# Mutating a nanobody against a Curtobacterium DUF2922 protein

Our target was a DUF2922 domain-containing protein from Curtobacterium.

Target sequence: MADPIFEQVFTVARGDEAITSYQMTQAKAEADLARVQAAMVTASLTPDIVLATVEKTTTYGKPIPITA

Starting nanobody, numbered sequentially: QVQLQESGGGLVQAGGSLRLSCAASGRSFSIIFMGWFRQAPGKEREFVAAIIWLDGTTKYVDSVKGRFTISRDNSKNTVYLEMNSLKPEDTAVYYCGAFVEVGLGYGDSIPDFYWGQGTQVTVSS

Every structure and binding outcome here was computed, not measured.

## 1. G107H

We began with G107H in the nanobody's CDR3, where glycine only grazed the target's Tyr22 and Gln23. In simulations, the variant was predicted to bind about as favorably as the starting design, which remained the current lead. Histidine reached the target's Met24, apparently to little effect.

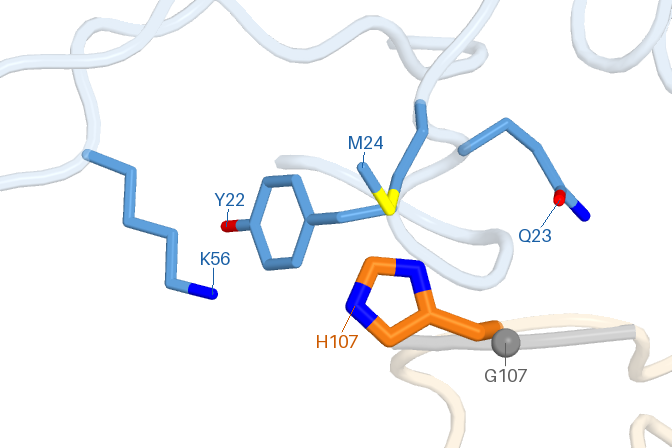
G107H near the target's Tyr22, Gln23 and Met24, with old side chains gray, new ones orange and target residues blue. These views use one predicted model apiece and draw its polar contacts as dashes; the discussion ignores those that don't recur across predictions.

## 2. L54Q/T57I

Next came L54Q/T57I, in CDR2. Leu54 had rested against the target's Arg14 and Glu17, while Thr57 hydrogen-bonded to that arginine.

This binder was predicted to outbind the current lead, and replaced it. Gln54 hydrogen-bonded to both target residues and the arginine's backbone, while Ile57 hardly made contact. An amide both donates and accepts hydrogen bonds, which plausibly suited these opposite charges, although neither mutation was tried alone.

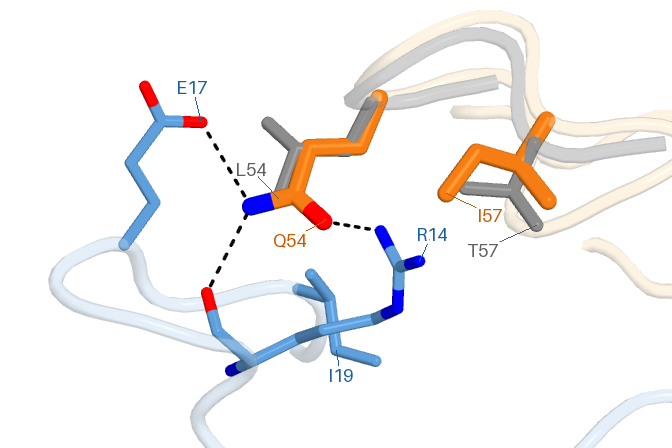
L54Q/T57I beside the target's Arg14, Glu17 and Ile19.

## 3. I52Y

I52Y changed a CDR2 isoleucine that lay against the target's Arg14 and Leu45. Computed binding was far weaker, and the variant could not be placed reliably on the target. Perhaps the ring was too bulky, but we had no dependable contacts to check.

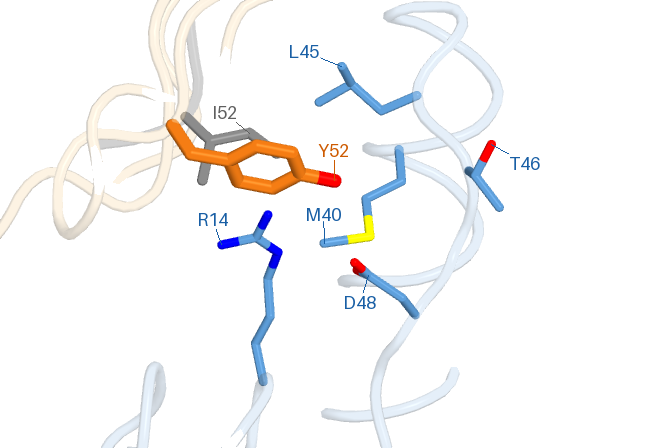
I52Y with the target's Arg14, Met40 and Leu45.

## 4. A50Y/E101S

Now to A50Y/E101S. Ala50, in CDR2, had touched the target's Leu45. Glu101, in CDR3, had contacted the target's Thr20 and hydrogen-bonded to its Ser21, close to the like charge of its Asp32.

With these mutations, affinity was expected to fall sharply. Ser101 kept the hydrogen bonding, and Tyr50 reached the target's Ala43 as well as Leu45. However, the nanobody's framework residues Phe37 and Phe47 lost their contacts, suggesting that tyrosine crowded them out. The serine may also have contributed.

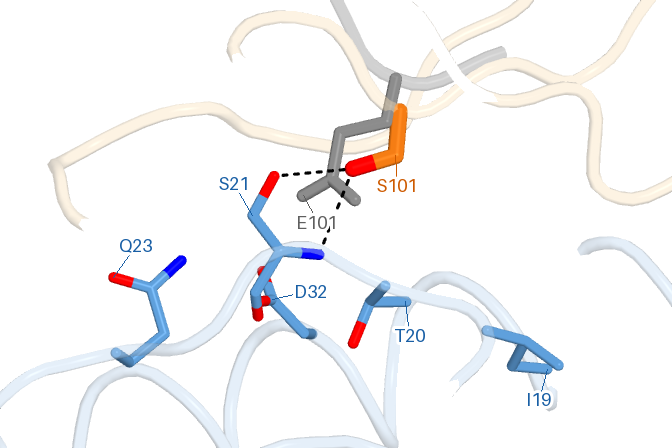
E101S near the target's Thr20, Ser21 and Asp32.

## 5. Q54E/S109L

Q54E/S109L altered Gln54, with its hydrogen bonds to the target's Arg14 and Glu17, and CDR3's Ser109, which bonded to the target's Ser21 and, through backbone, Gln23.

The short version: likely much worse binding. Glu54 formed a salt bridge with the arginine, but put negative charge beside the target's Glu17 and gave up the amide's bonds. Leu109 could not hydrogen-bond to the target's serine. Either loss might have mattered.

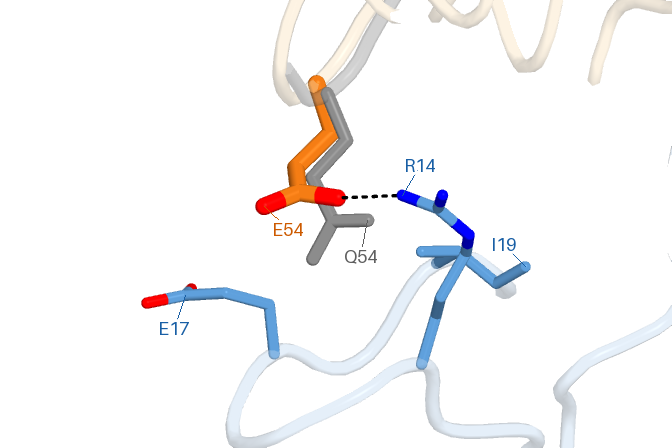
Q54E beside the target's Arg14 and Glu17.

## 6. Q54D/S109H

Q54D/S109H addressed the same pair, Gln54 at the target's Arg14 and Glu17, and Ser109 at its Ser21 and Gln23. In simulations, the variant was predicted to bind far less favorably than the current lead.

Asp54 kept only a salt bridge to the arginine, and His109 merely brushed the surface. Again, a charge pair apparently could not make up for the hydrogen bonds lost across both sites.

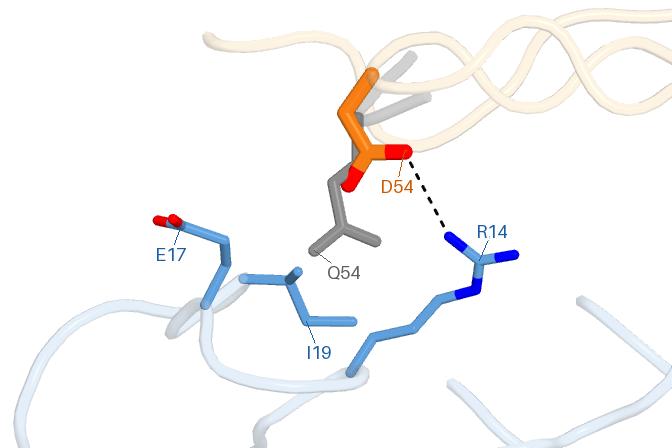
Q54D beside the target's Arg14 and Glu17.

## 7. A50I/I110L

Before A50I/I110L, Ala50 sat against the target's Leu45, and CDR3's Ile110 against its Arg35. This binder was predicted to underperform the current lead by a wide margin.

Leu110 preserved the arginine contact. Ile50 added the target's Ala43, while the nanobody's Phe37 lost it, just as with tyrosine. That repetition suggested limited room at position 50, though both trials carried a second mutation.

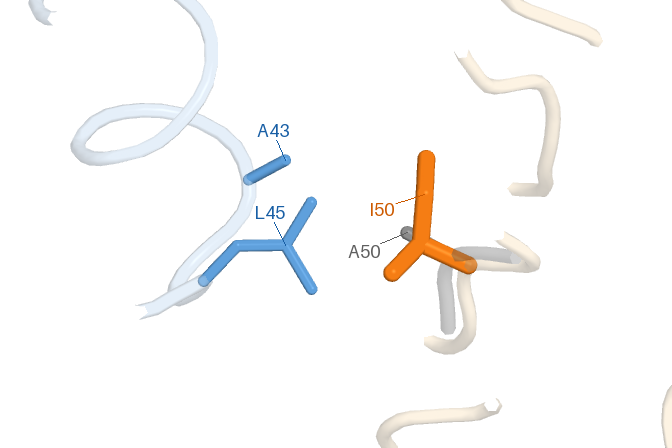
A50I with the target's Ala43 and Leu45.

## 8. F99L/S109K

F99L/S109K stayed within CDR3. Phe99 had covered Arg35, Val36 and Ala39 on the target's helix, and Ser109 had bonded to the target's Ser21 and Gln23.

Computed binding was essentially unaltered, so we kept the current lead. Leu99 held the valine and alanine, while Lys109 retained the backbone bond but only leaned on the serine. Ser109's hydroxyl thus looked dispensable, pointing suspicion toward position 54 in trials 5 and 6.

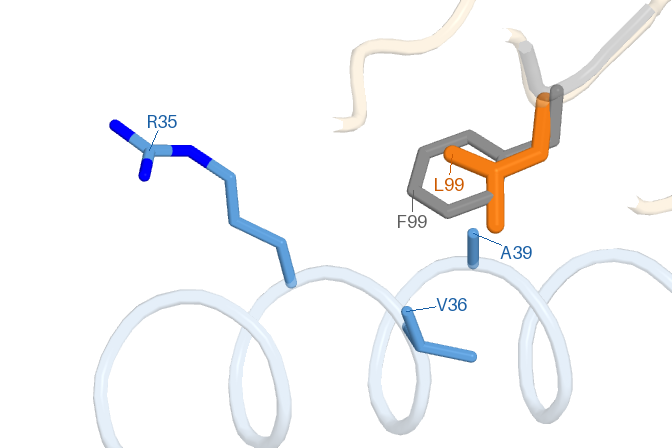
F99L against the target's Arg35, Val36 and Ala39.

## 9. D55E

D55E lengthened the CDR2 aspartate that formed a salt bridge with the target's Arg14. Affinity was expected to drop steeply, and no trustworthy binding arrangement emerged. Since the charge was unchanged, reach and geometry were the likely issue.

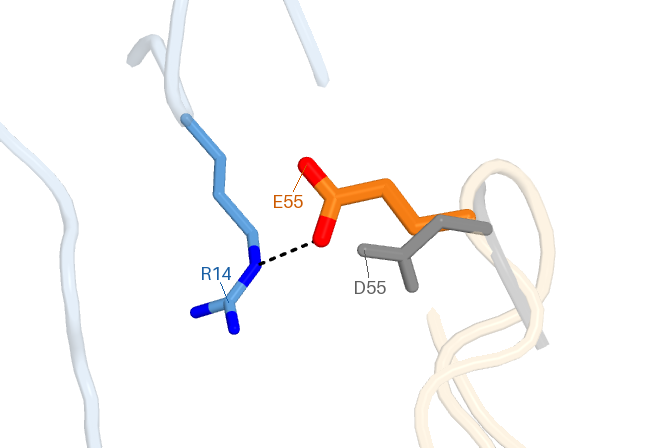
D55E with the target's Arg14.

## 10. Q54Y/F99L

Q54Y/F99L replaced Gln54, bonded to the target's Arg14 and Glu17, and Phe99, lying on its Arg35, Val36 and Ala39. In brief, the prediction was much worse binding.

Tyr54 reached the target's Ile19 and bonded to the arginine's backbone, but lost the hydrogen bonds to both charged side chains. Leu99 behaved as in trial 8, where it was tolerated, making tyrosine the likelier cause.

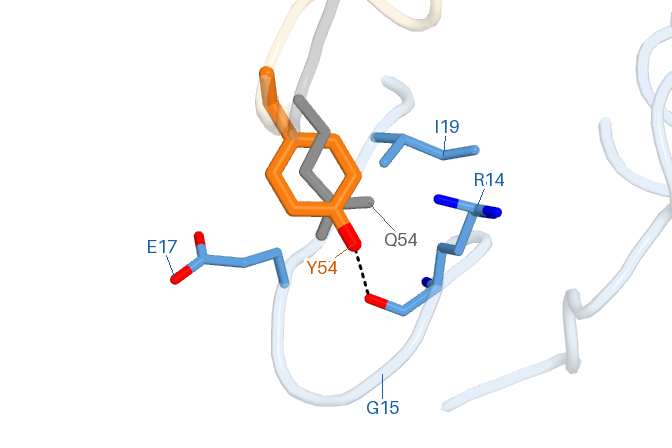
Q54Y among the target's Arg14, Glu17 and Ile19.

## 11. Q54Y

Q54Y alone again replaced the amide linking the target's Arg14 and Glu17. Its modelled binding was far less favorable than that of the current lead. Tyrosine now touched only the glutamate. This mutation was enough by itself for the predicted loss, probably because the ring could not reproduce glutamine's hydrogen bonds.

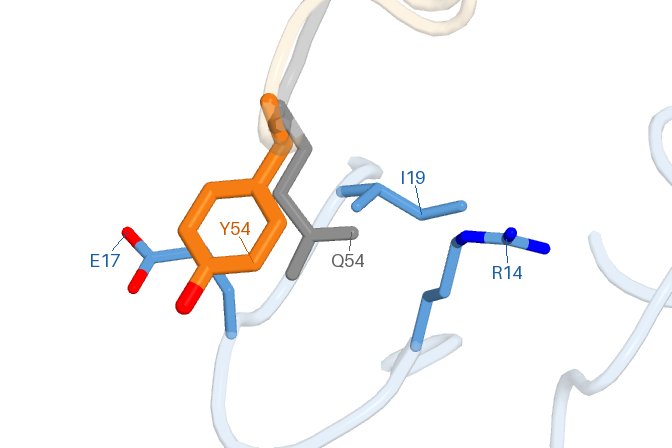
Q54Y near the target's Arg14 and Glu17.

## 12. Q54M/D108E

Q54M/D108E changed Gln54, partner to the target's Arg14 and Glu17, and CDR3's Asp108, which had no lasting target contact in the current lead. The binder was predicted to fall well behind.

Glu108 likewise found no stable partner. Methionine, similar to glutamine in size, touched both target residues without hydrogen bonding. We could infer that filling the space was not enough.

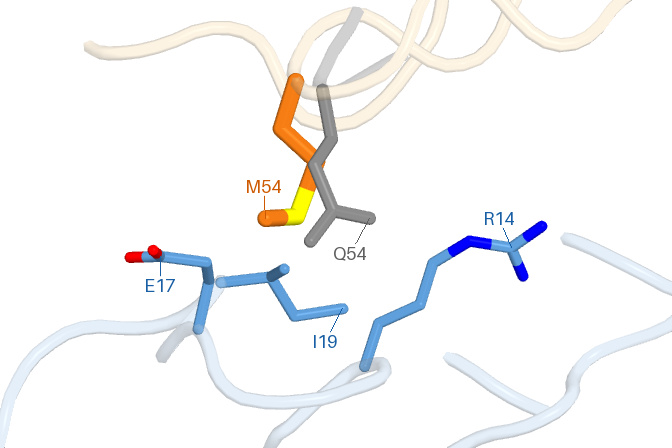
Q54M beside the target's Arg14 and Glu17.

## 13. Y106D/F113W

Y106D/F113W returned us to CDR3. Tyr106 had only skimmed the target's Tyr22, Met24 and Lys56, while Phe113 lay on its Ala39 and Thr42.

Computed binding was tighter, and this became the current lead. Asp106 made no steady contact. Trp113 kept phenylalanine's partners, and the nanobody's Phe37 also reached the target's Thr42. The broader ring may have covered these small helix residues better, but we could not separate the two mutations' effects.

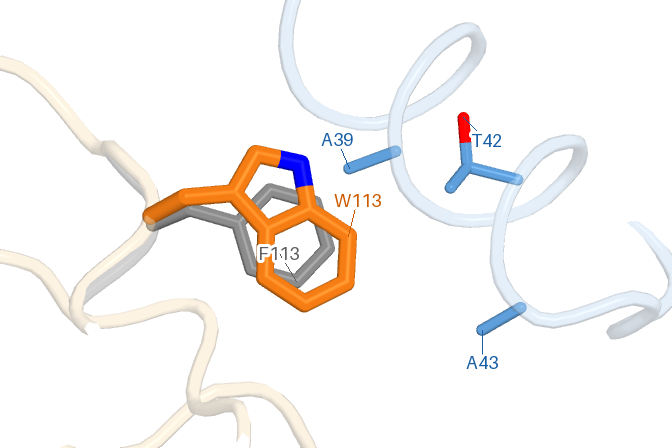
F113W over the target's Ala39, Thr42 and Ala43.

## 14. F33L

F33L shrank a CDR1 residue that spanned the target's Ala39, Met40, Ala43 and Leu45. Affinity was expected to stay about the same, and the current lead stood. Leucine retained only the methionine contact, so the contacts did not readily explain this tolerance.

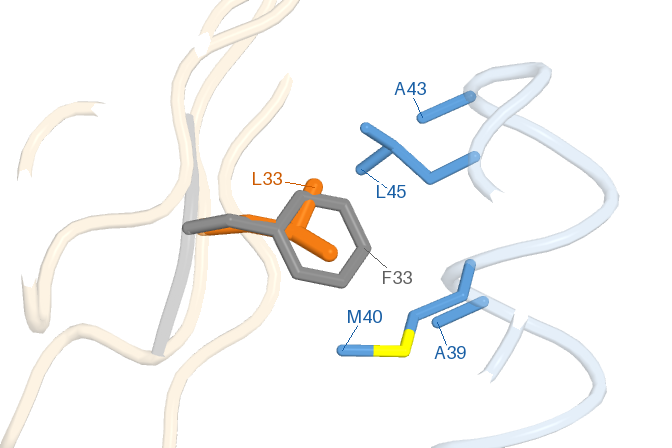
F33L facing the target's Ala39, Met40, Ala43 and Leu45.

## 15. F33Q

F33Q replaced that same phenylalanine, on the target's Ala39, Met40, Ala43 and Leu45. The short version: likely far worse binding, with no reliably modelled complex. Given leucine's result, this nonpolar patch seemed to need a hydrophobic partner, though not necessarily an aromatic one.

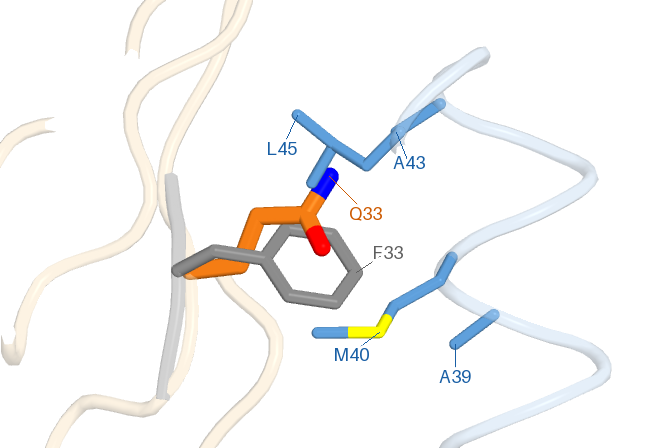
F33Q laid onto the earlier design's pose, with the target's Ala39, Met40, Ala43 and Leu45.

## 16. P111V

P111V changed a CDR3 proline resting on the target's Asp32 and Arg35. In simulations, the variant was predicted to bind more favorably than the current lead, and took its place.

Valine kept both contacts and added a backbone hydrogen bond to the arginine. Nearby, the nanobody's Ser109 exchanged the target's Ser21 for new bonds to its Gln23 and Lys28. Removing proline's ring may have let the loop settle more comfortably.

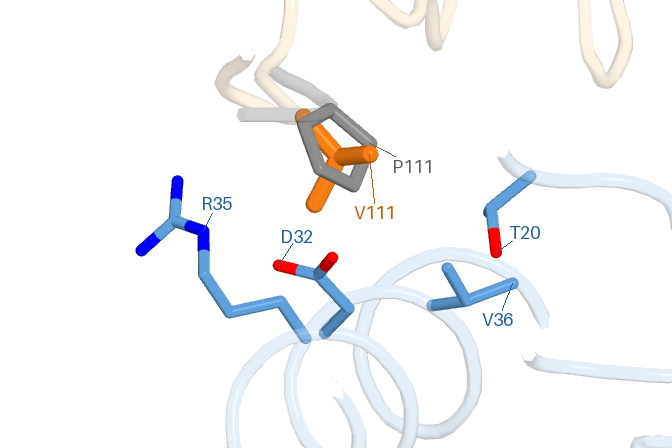
P111V against the target's Asp32 and Arg35.

## What this target wanted

The best design carried L54Q/T57I/Y106D/P111V/F113W. It had a confidently modelled interface and was predicted to bind far better than the starting nanobody.

Final sequence: QVQLQESGGGLVQAGGSLRLSCAASGRSFSIIFMGWFRQAPGKEREFVAAIIWQDGITKYVDSVKGRFTISRDNSKNTVYLEMNSLKPEDTAVYYCGAFVEVGLGDGDSIVDWYWGQGTQVTVSS

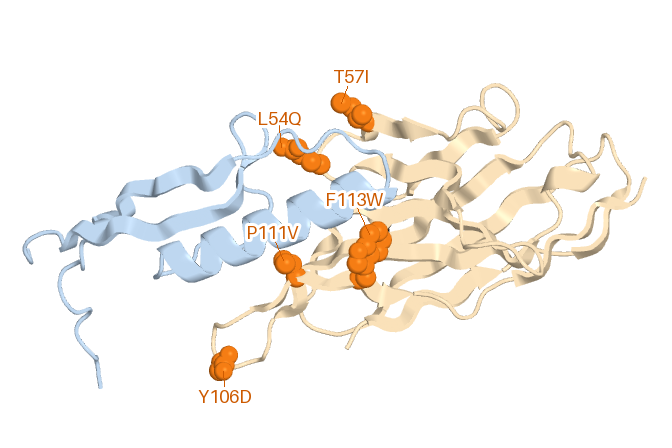
The final complex, with the target pale blue, the nanobody pale orange and mutated side chains as orange spheres.

At the target's Arg14 and Glu17, the predictions favored a neutral, hydrogen-bonding glutamine at nanobody position 54, beside a short aspartate at 55. Every variant with an acid, tyrosine or methionine at 54 fared much worse, as did glutamate at 55.

On the target's patch from Val36 to Leu45, they favored hydrophobic side chains: phenylalanine or leucine at nanobody positions 33 and 99, and tentatively tryptophan at 113. They argued against a polar residue at 33, tyrosine in place of Ile52 and, less certainly, anything bulky in place of Ala50.

Finally, at the target's Asp32 and Arg35, the predictions favored valine over proline at nanobody position 111, keeping the side-chain contacts while adding a backbone hydrogen bond.